# Designing a minibinder for an acyl carrier protein

The target is an acyl carrier protein from Stenotrophomonas: MSALTLTQVRECIAAHLGHSVAGVGAHQRLAEDLDIDSLALHAVLLDLEEAGGVLPEPGAMAQVVTVADLHRALVADHAP

The starting minibinder has this sequence: SPREERIREMLDLLEELLPMLEREYRETGDEDIRELIELLREFIRLIKAAEASEEVERAAWIVLQAVVKALRDGDARPAIEVVREKIEMLQ

Every structure here is a computed model of target and binder, and every binding outcome is a prediction, not a measurement.

1. We begin by changing the binder's Val68 to Asn, in its third helix. This candidate is inferior by the score, so the starting design remains the parent sequence. Valine rests against the target's His42 and Leu46, whereas with asparagine the model cannot place the binder reliably. A polar amide is probably a poor partner for this largely nonpolar patch, and asparagine also favors helices only weakly.

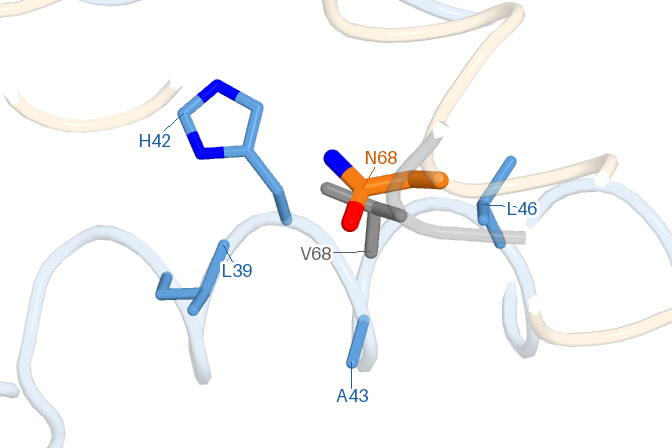
Val68 to Asn near the target's Leu39, His42, Ala43 and Leu46, with the old side chain in gray, the new one in orange and target residues in blue. Each close-up shows one of several predicted models, with close polar atoms joined by dashes; the description keeps to bonds found in a majority of the models.

2. Earlier in the same helix, we change Glu57 to Ile. This is predicted to weaken binding, and we leave it behind. The glutamate lies against the target's Pro58, and one might expect a hydrophobic residue to suit a proline ring. Yet the binder's position becomes uncertain. Perhaps a side chain branched so near the backbone fits badly here, though there are no dependable new contacts to tell us.

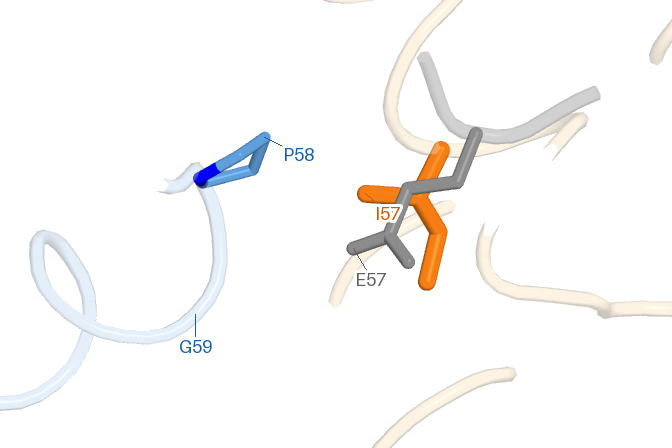
Glu57 to Ile, shown with the target's Pro58 and Gly59.

3. Now take three changes in the third helix: Glu57 to Ser, Leu64 to Val and Lys69 to Met. The candidate is expected to be a much weaker binder and is dropped. The original residues meet the target's Pro58, His42 and Leu46, respectively, and without them no convincing complex emerges. Two side chains get shorter and one loses its positive charge, but we cannot divide the blame among them.

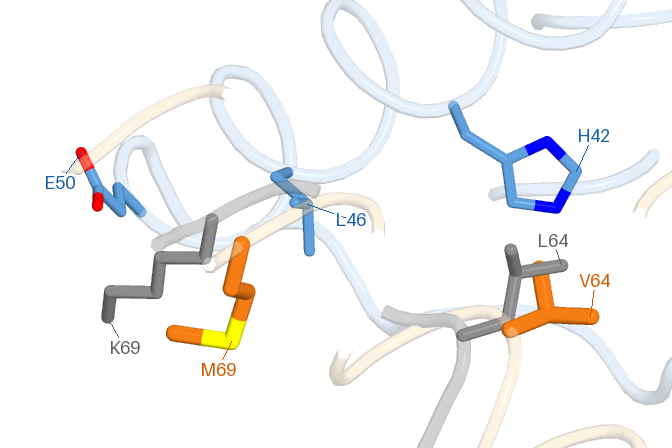
Lys69 to Met and Leu64 to Val, with the target's His42, Leu46 and Glu50.

4. Here we pair Glu57 to Asn with Trp61 to Phe. Predicted binding is about the same, and the parent sequence stays. Tryptophan spans the target's His42, Pro58 and Met61. Phenylalanine keeps the first two and trades Met61 for Leu45, while Asn57 only grazes Pro58. Elsewhere, the binder's Arg72 gains the target's Leu46, but its Arg6 leaves Gly59 and its Val68 leaves His42 and Leu46. It appears that a smaller aromatic ring can do much of tryptophan's job.

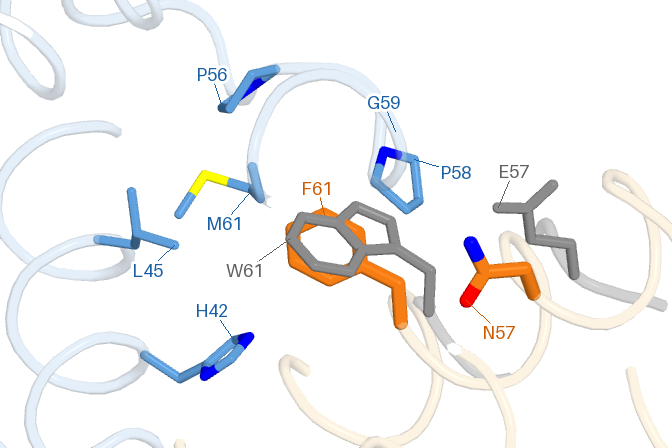
Trp61 to Phe and Glu57 to Asn, with the target's His42, Leu45, Pro58 and Met61.

5. At the same two positions, we try Glu57 to Leu and Trp61 to Ile. By the score this candidate is far inferior, and we discard it. The contacts with the target's His42, Pro58 and Met61 give way to an unresolved binding mode. Isoleucine lacks the broad, flat face that tryptophan and phenylalanine share, which may matter. However, a hydrophobic residue at 57 has already been unfavorable alone, so the leucine could contribute too.

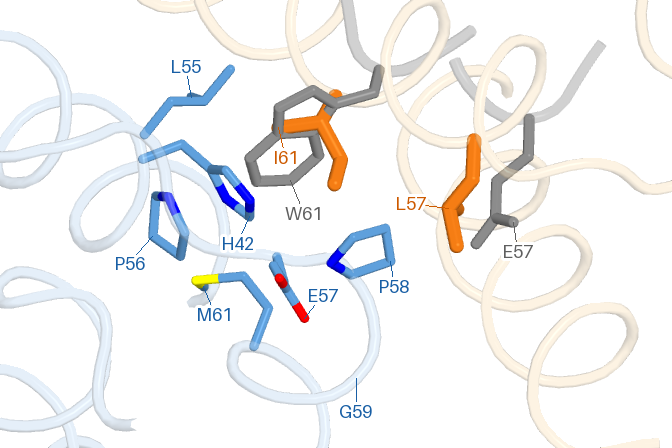
Trp61 to Ile and Glu57 to Leu, with the target's His42, Pro58 and Met61 among the residues drawn.

6. This candidate combines Leu17 to Trp, in the first helix, with Val68 to Ile. We get a weaker predicted binder, so neither change is kept. In the parent sequence, Leu17 touches the target's Leu39, and Val68 touches His42 and Leu46. With both enlarged, the model finds no trustworthy arrangement. Crowding is a plausible reason, at either site or both.

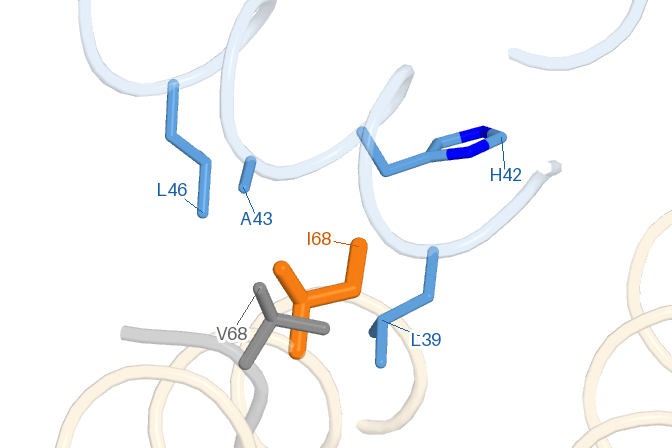
Val68 to Ile, beside the target's Leu39, His42, Ala43 and Leu46.

7. Next come Ala49 to Glu, in the second helix, and Gln65 to Met, in the third. Together they are predicted to strengthen binding, and the candidate becomes the parent sequence. Gln65 only brushes the target's His42, Leu45 and Leu46, whereas methionine settles against His42, Leu46 and Leu55. A flexible, nonpolar chain suits those leucines better than an amide does. Position 49 has no lasting target contact before or after, so methionine is the likelier cause, although it is not tested alone.

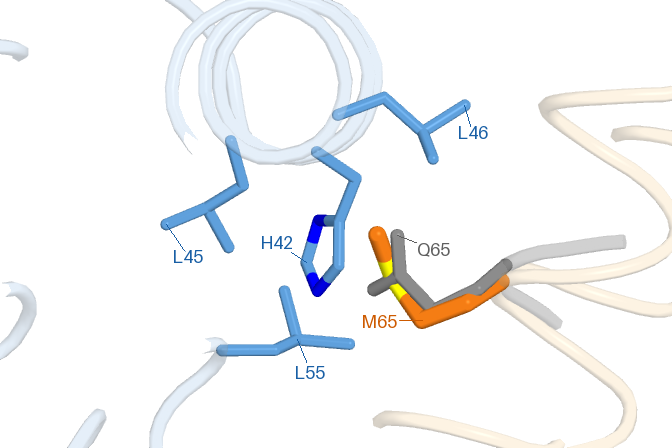
Gln65 to Met, with the target's His42, Leu45, Leu46 and Leu55.

8. We change Glu9 to Phe in the first helix and Ile33 to Val in the second. The result is inferior by the score and is set aside. Neither original residue holds on to the target. The new ring just skims the target's Ser38 and His42, and Val33 stays out of contact. The interface does not explain the loss, though a mostly exposed ring or looser packing within the binder might.

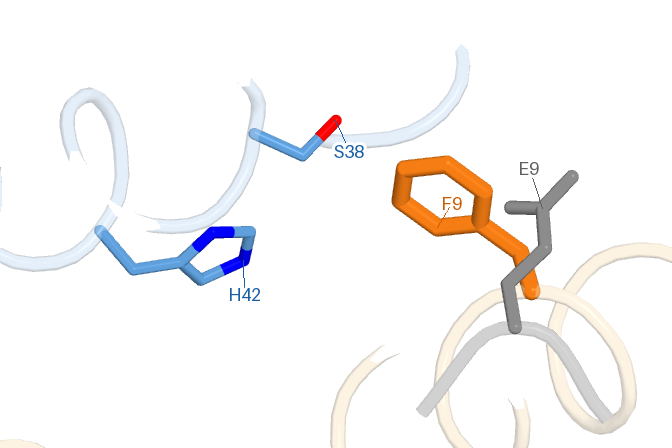
Glu9 to Phe, near the target's Ser38 and His42.

9. Consider Leu13 to Ile, in the first helix. Binding is predicted to weaken, so leucine stays. Leucine reaches the target's Ser38 and Leu39, but isoleucine reaches only Ser38. The binder's Glu16 also loses Leu39, and its Trp61 loses the target's Met61. Because the two side chains are isomers, this points to shape: moving the branch toward the backbone seems to spoil the fit around Leu39.

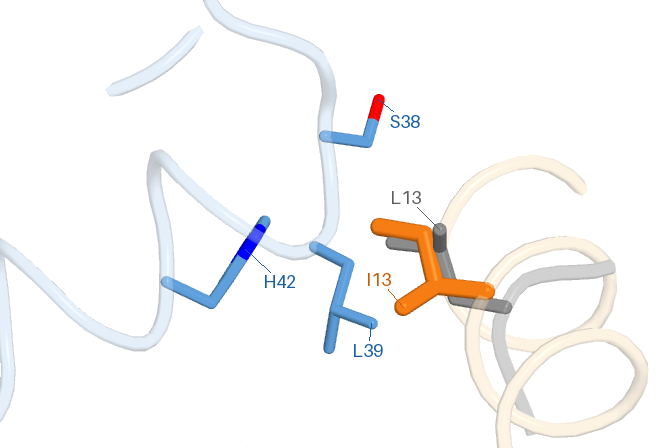
Leu13 to Ile, with the target's Ser38, Leu39 and His42.

10. Two changes in the first helix follow, Arg6 to Phe and Leu13 to Phe. This candidate is expected to bind more weakly, and we do not keep it. Position 6 shifts from the target's Gly59 to Pro58, while Phe13 retains Ser38 and Leu39 and adds His42. But the binder's Glu16 and Leu17 both lose Leu39, and its Leu64 loses His42. The rings may gain their own contacts by holding their neighbors away, though we cannot single out either one.

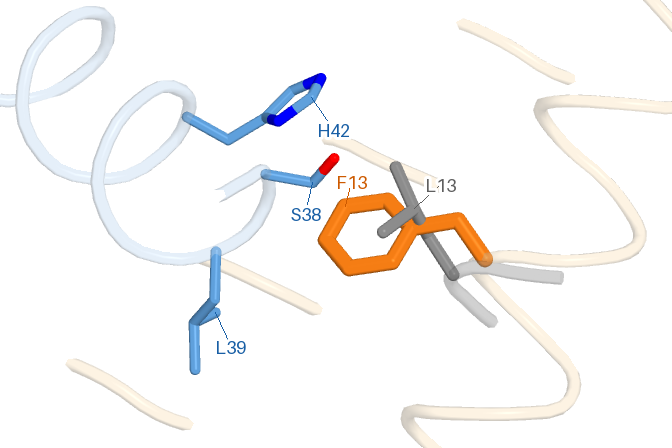
Leu13 to Phe, with the target's Ser38, Leu39 and His42.

11. Back in the third helix, we change Met65 to Tyr. The score places this below the parent sequence, and methionine remains. Tyrosine preserves the contacts with the target's His42, Leu46 and Leu55 and adds Leu45, while the binder's Val68 loses Leu46. A rigid ring may adapt to this site less well than a flexible chain. Notice that reaching more target residues need not improve the prediction.

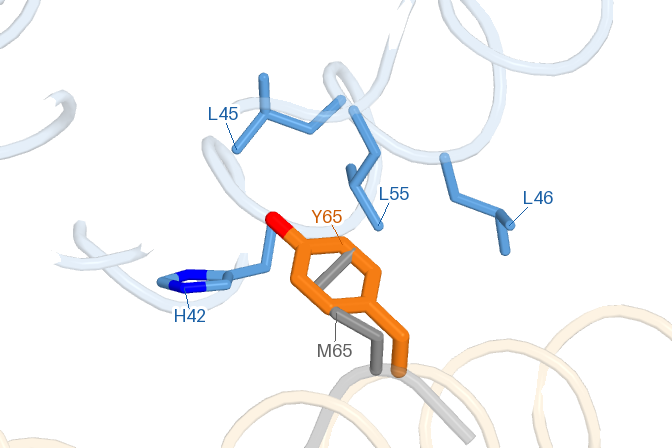
Met65 to Tyr, among the target's His42, Leu45, Leu46 and Leu55.

12. We now combine Glu16 to Gln and Met20 to Lys, in the first helix, with Leu71 to Val, in the third. A stronger binder is expected, and all three enter the parent sequence. Gln16 keeps the contact with the target's Leu39. Lys20 lies against that leucine, presumably through its carbon chain, where methionine hardly reached it. Position 71 has no persistent target contact either way. The binder's Val68 loses Leu46, as in the previous candidate, so that loss is evidently not decisive. A more positive binder may suit this acidic target, but no change is isolated here.

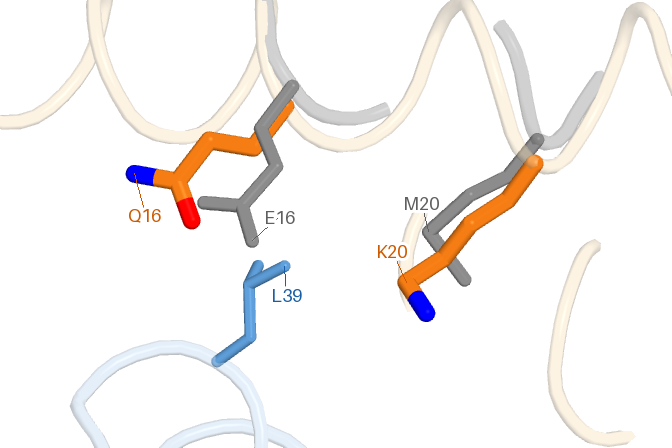
Glu16 to Gln and Met20 to Lys, around the target's Leu39.

13. This time the changes are Gln16 to Glu and Met65 to Trp. They are predicted to weaken binding greatly, and both are dropped. Gln16 meets the target's Leu39, and Met65 meets His42, Leu46 and Leu55, but the candidate has no well-defined docking position. Earlier parent sequences dock with glutamate at 16, so suspicion falls mainly on the bulky tryptophan. That would fit the tyrosine result, although the restored negative charge may add to the cost.

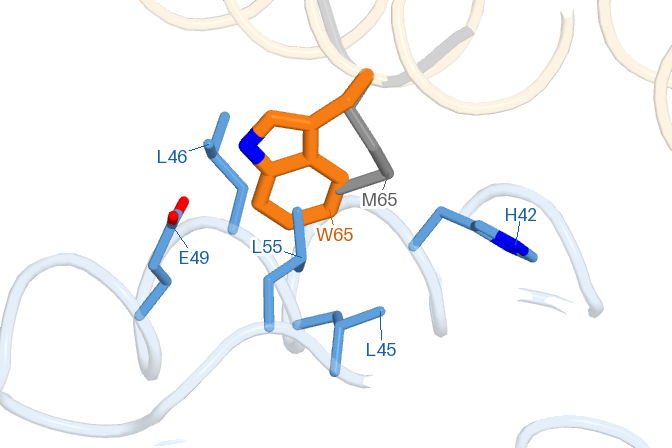
Met65 to Trp, with the variant laid onto the parent sequence's pose near the target's His42, Leu45, Leu46, Glu49 and Leu55.

14. Near the start of the first helix, we change Arg6 to Ile. The candidate is superior by the score, and we carry it forward. Arginine contacts the target's Gly59, and isoleucine keeps that contact while adding Pro58. Since this change stands alone, it earns the credit. A compact nonpolar side chain probably suits the proline ring and neighboring glycine, neither of which offers arginine a charged partner.

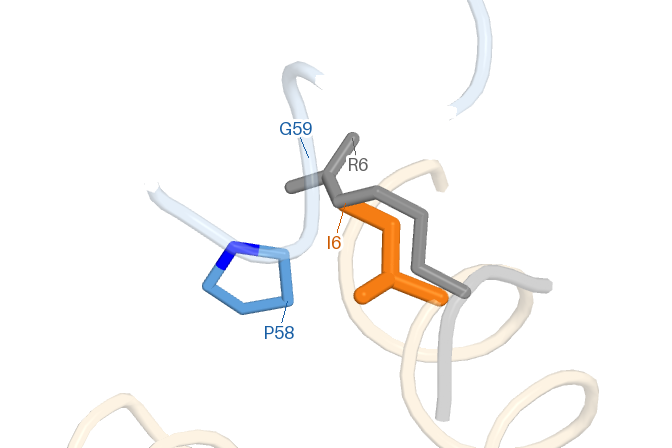
Arg6 to Ile, beside the target's Pro58 and Gly59.

15. We try Glu9 to Phe together with Arg45 to Glu, in the second helix. The pair gives a weaker predicted binder, and the parent sequence stands. Unlike glutamate, Phe9 here engages the target's His42, Met61 and Ala62, and the binder's Val68 regains Leu46. Binder position 45 has no stable contact in either form. However, the salt bridge from the binder's Lys69 to the target's Glu50 disappears. That loss, or the added negative charge at 45, may outweigh the new packing.

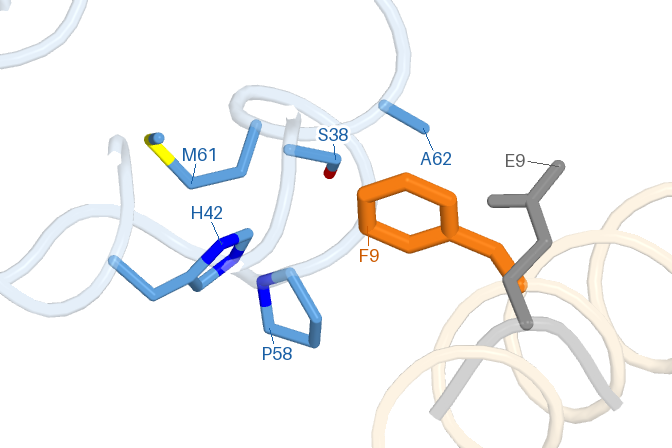
Glu9 to Phe, with the target's Ser38, His42, Pro58, Met61 and Ala62.

16. Here we change Ile6 to Arg and Met65 to His. The candidate is inferior by the score and is not adopted. Arg6 keeps the target's Gly59 but gives up Pro58. His65 retains Leu46 and Leu55 and adds His42, with a hydrogen bond. The binder's Arg58 gains a salt bridge to the target's Glu57, its Trp61 also reaches that glutamate, and its Leu64 meets His42. Against this, the binder's Met10, Leu13 and Trp61 lose Pro58, His42 and Leu45, respectively. Undoing the favorable change at 6 could explain the outcome by itself, so histidine's effect remains uncertain.

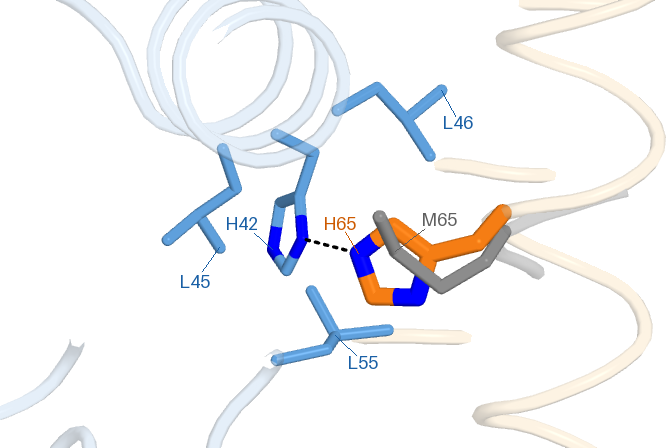
Met65 to His, with the target's His42, Leu45, Leu46 and Leu55.

The best design overall is candidate 14, with this sequence: SPREEIIREMLDLLEQLLPKLEREYRETGDEDIRELIELLREFIRLIKEAEASEEVERAAWIVLMAVVKAVRDGDARPAIEVVREKIEMLQ

It carries Arg6 to Ile, Glu16 to Gln, Met20 to Lys, Ala49 to Glu, Gln65 to Met and Leu71 to Val. It is expected to be a far stronger binder than the starting design, and its interface is modeled with confidence.

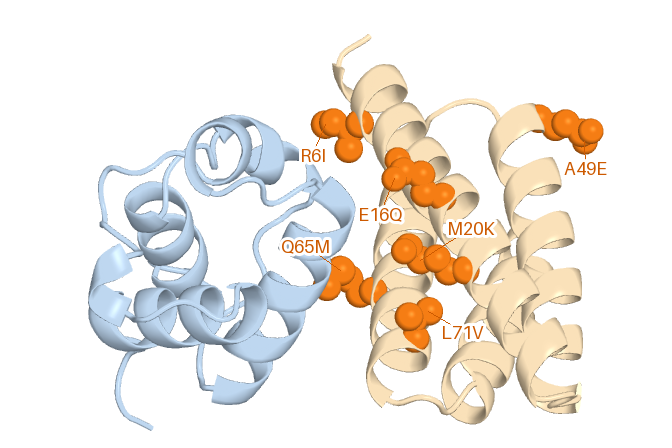
The whole final complex, with the target in pale blue, the binder in pale orange and the side chains that differ from the start as orange spheres.

So what does this target want? The predictions favor a mostly nonpolar face built from the binder's first and third helices. In the first, Ile6 and Met10 cover the target's Pro58, and Leu13, Gln16, Leu17 and Lys20 surround its Leu39. In the third, they favor an aromatic ring at 61 against the target's His42, Leu45 and Pro58, a flexible methionine at 65 against Leu46 and Leu55, and a small valine at 68 against His42 and Ala43. Beside this patch, the binder's positively charged Lys69 and Arg72 both pair with the target's Glu50, and Arg72 also with Asp47.

The predictions argue against isoleucine at binder position 13, asparagine at 68 and large rings at 65. They also disfavor isoleucine at 57, even though the glutamate kept there sits close to the like charge of the target's Glu57. With less certainty, because other changes come along, they discourage phenylalanine at 9 or 13, tryptophan at 17 and giving up the ring at 61. Overall, they favor side chains that fit their site while preserving their neighbors' packing and the salt bridges.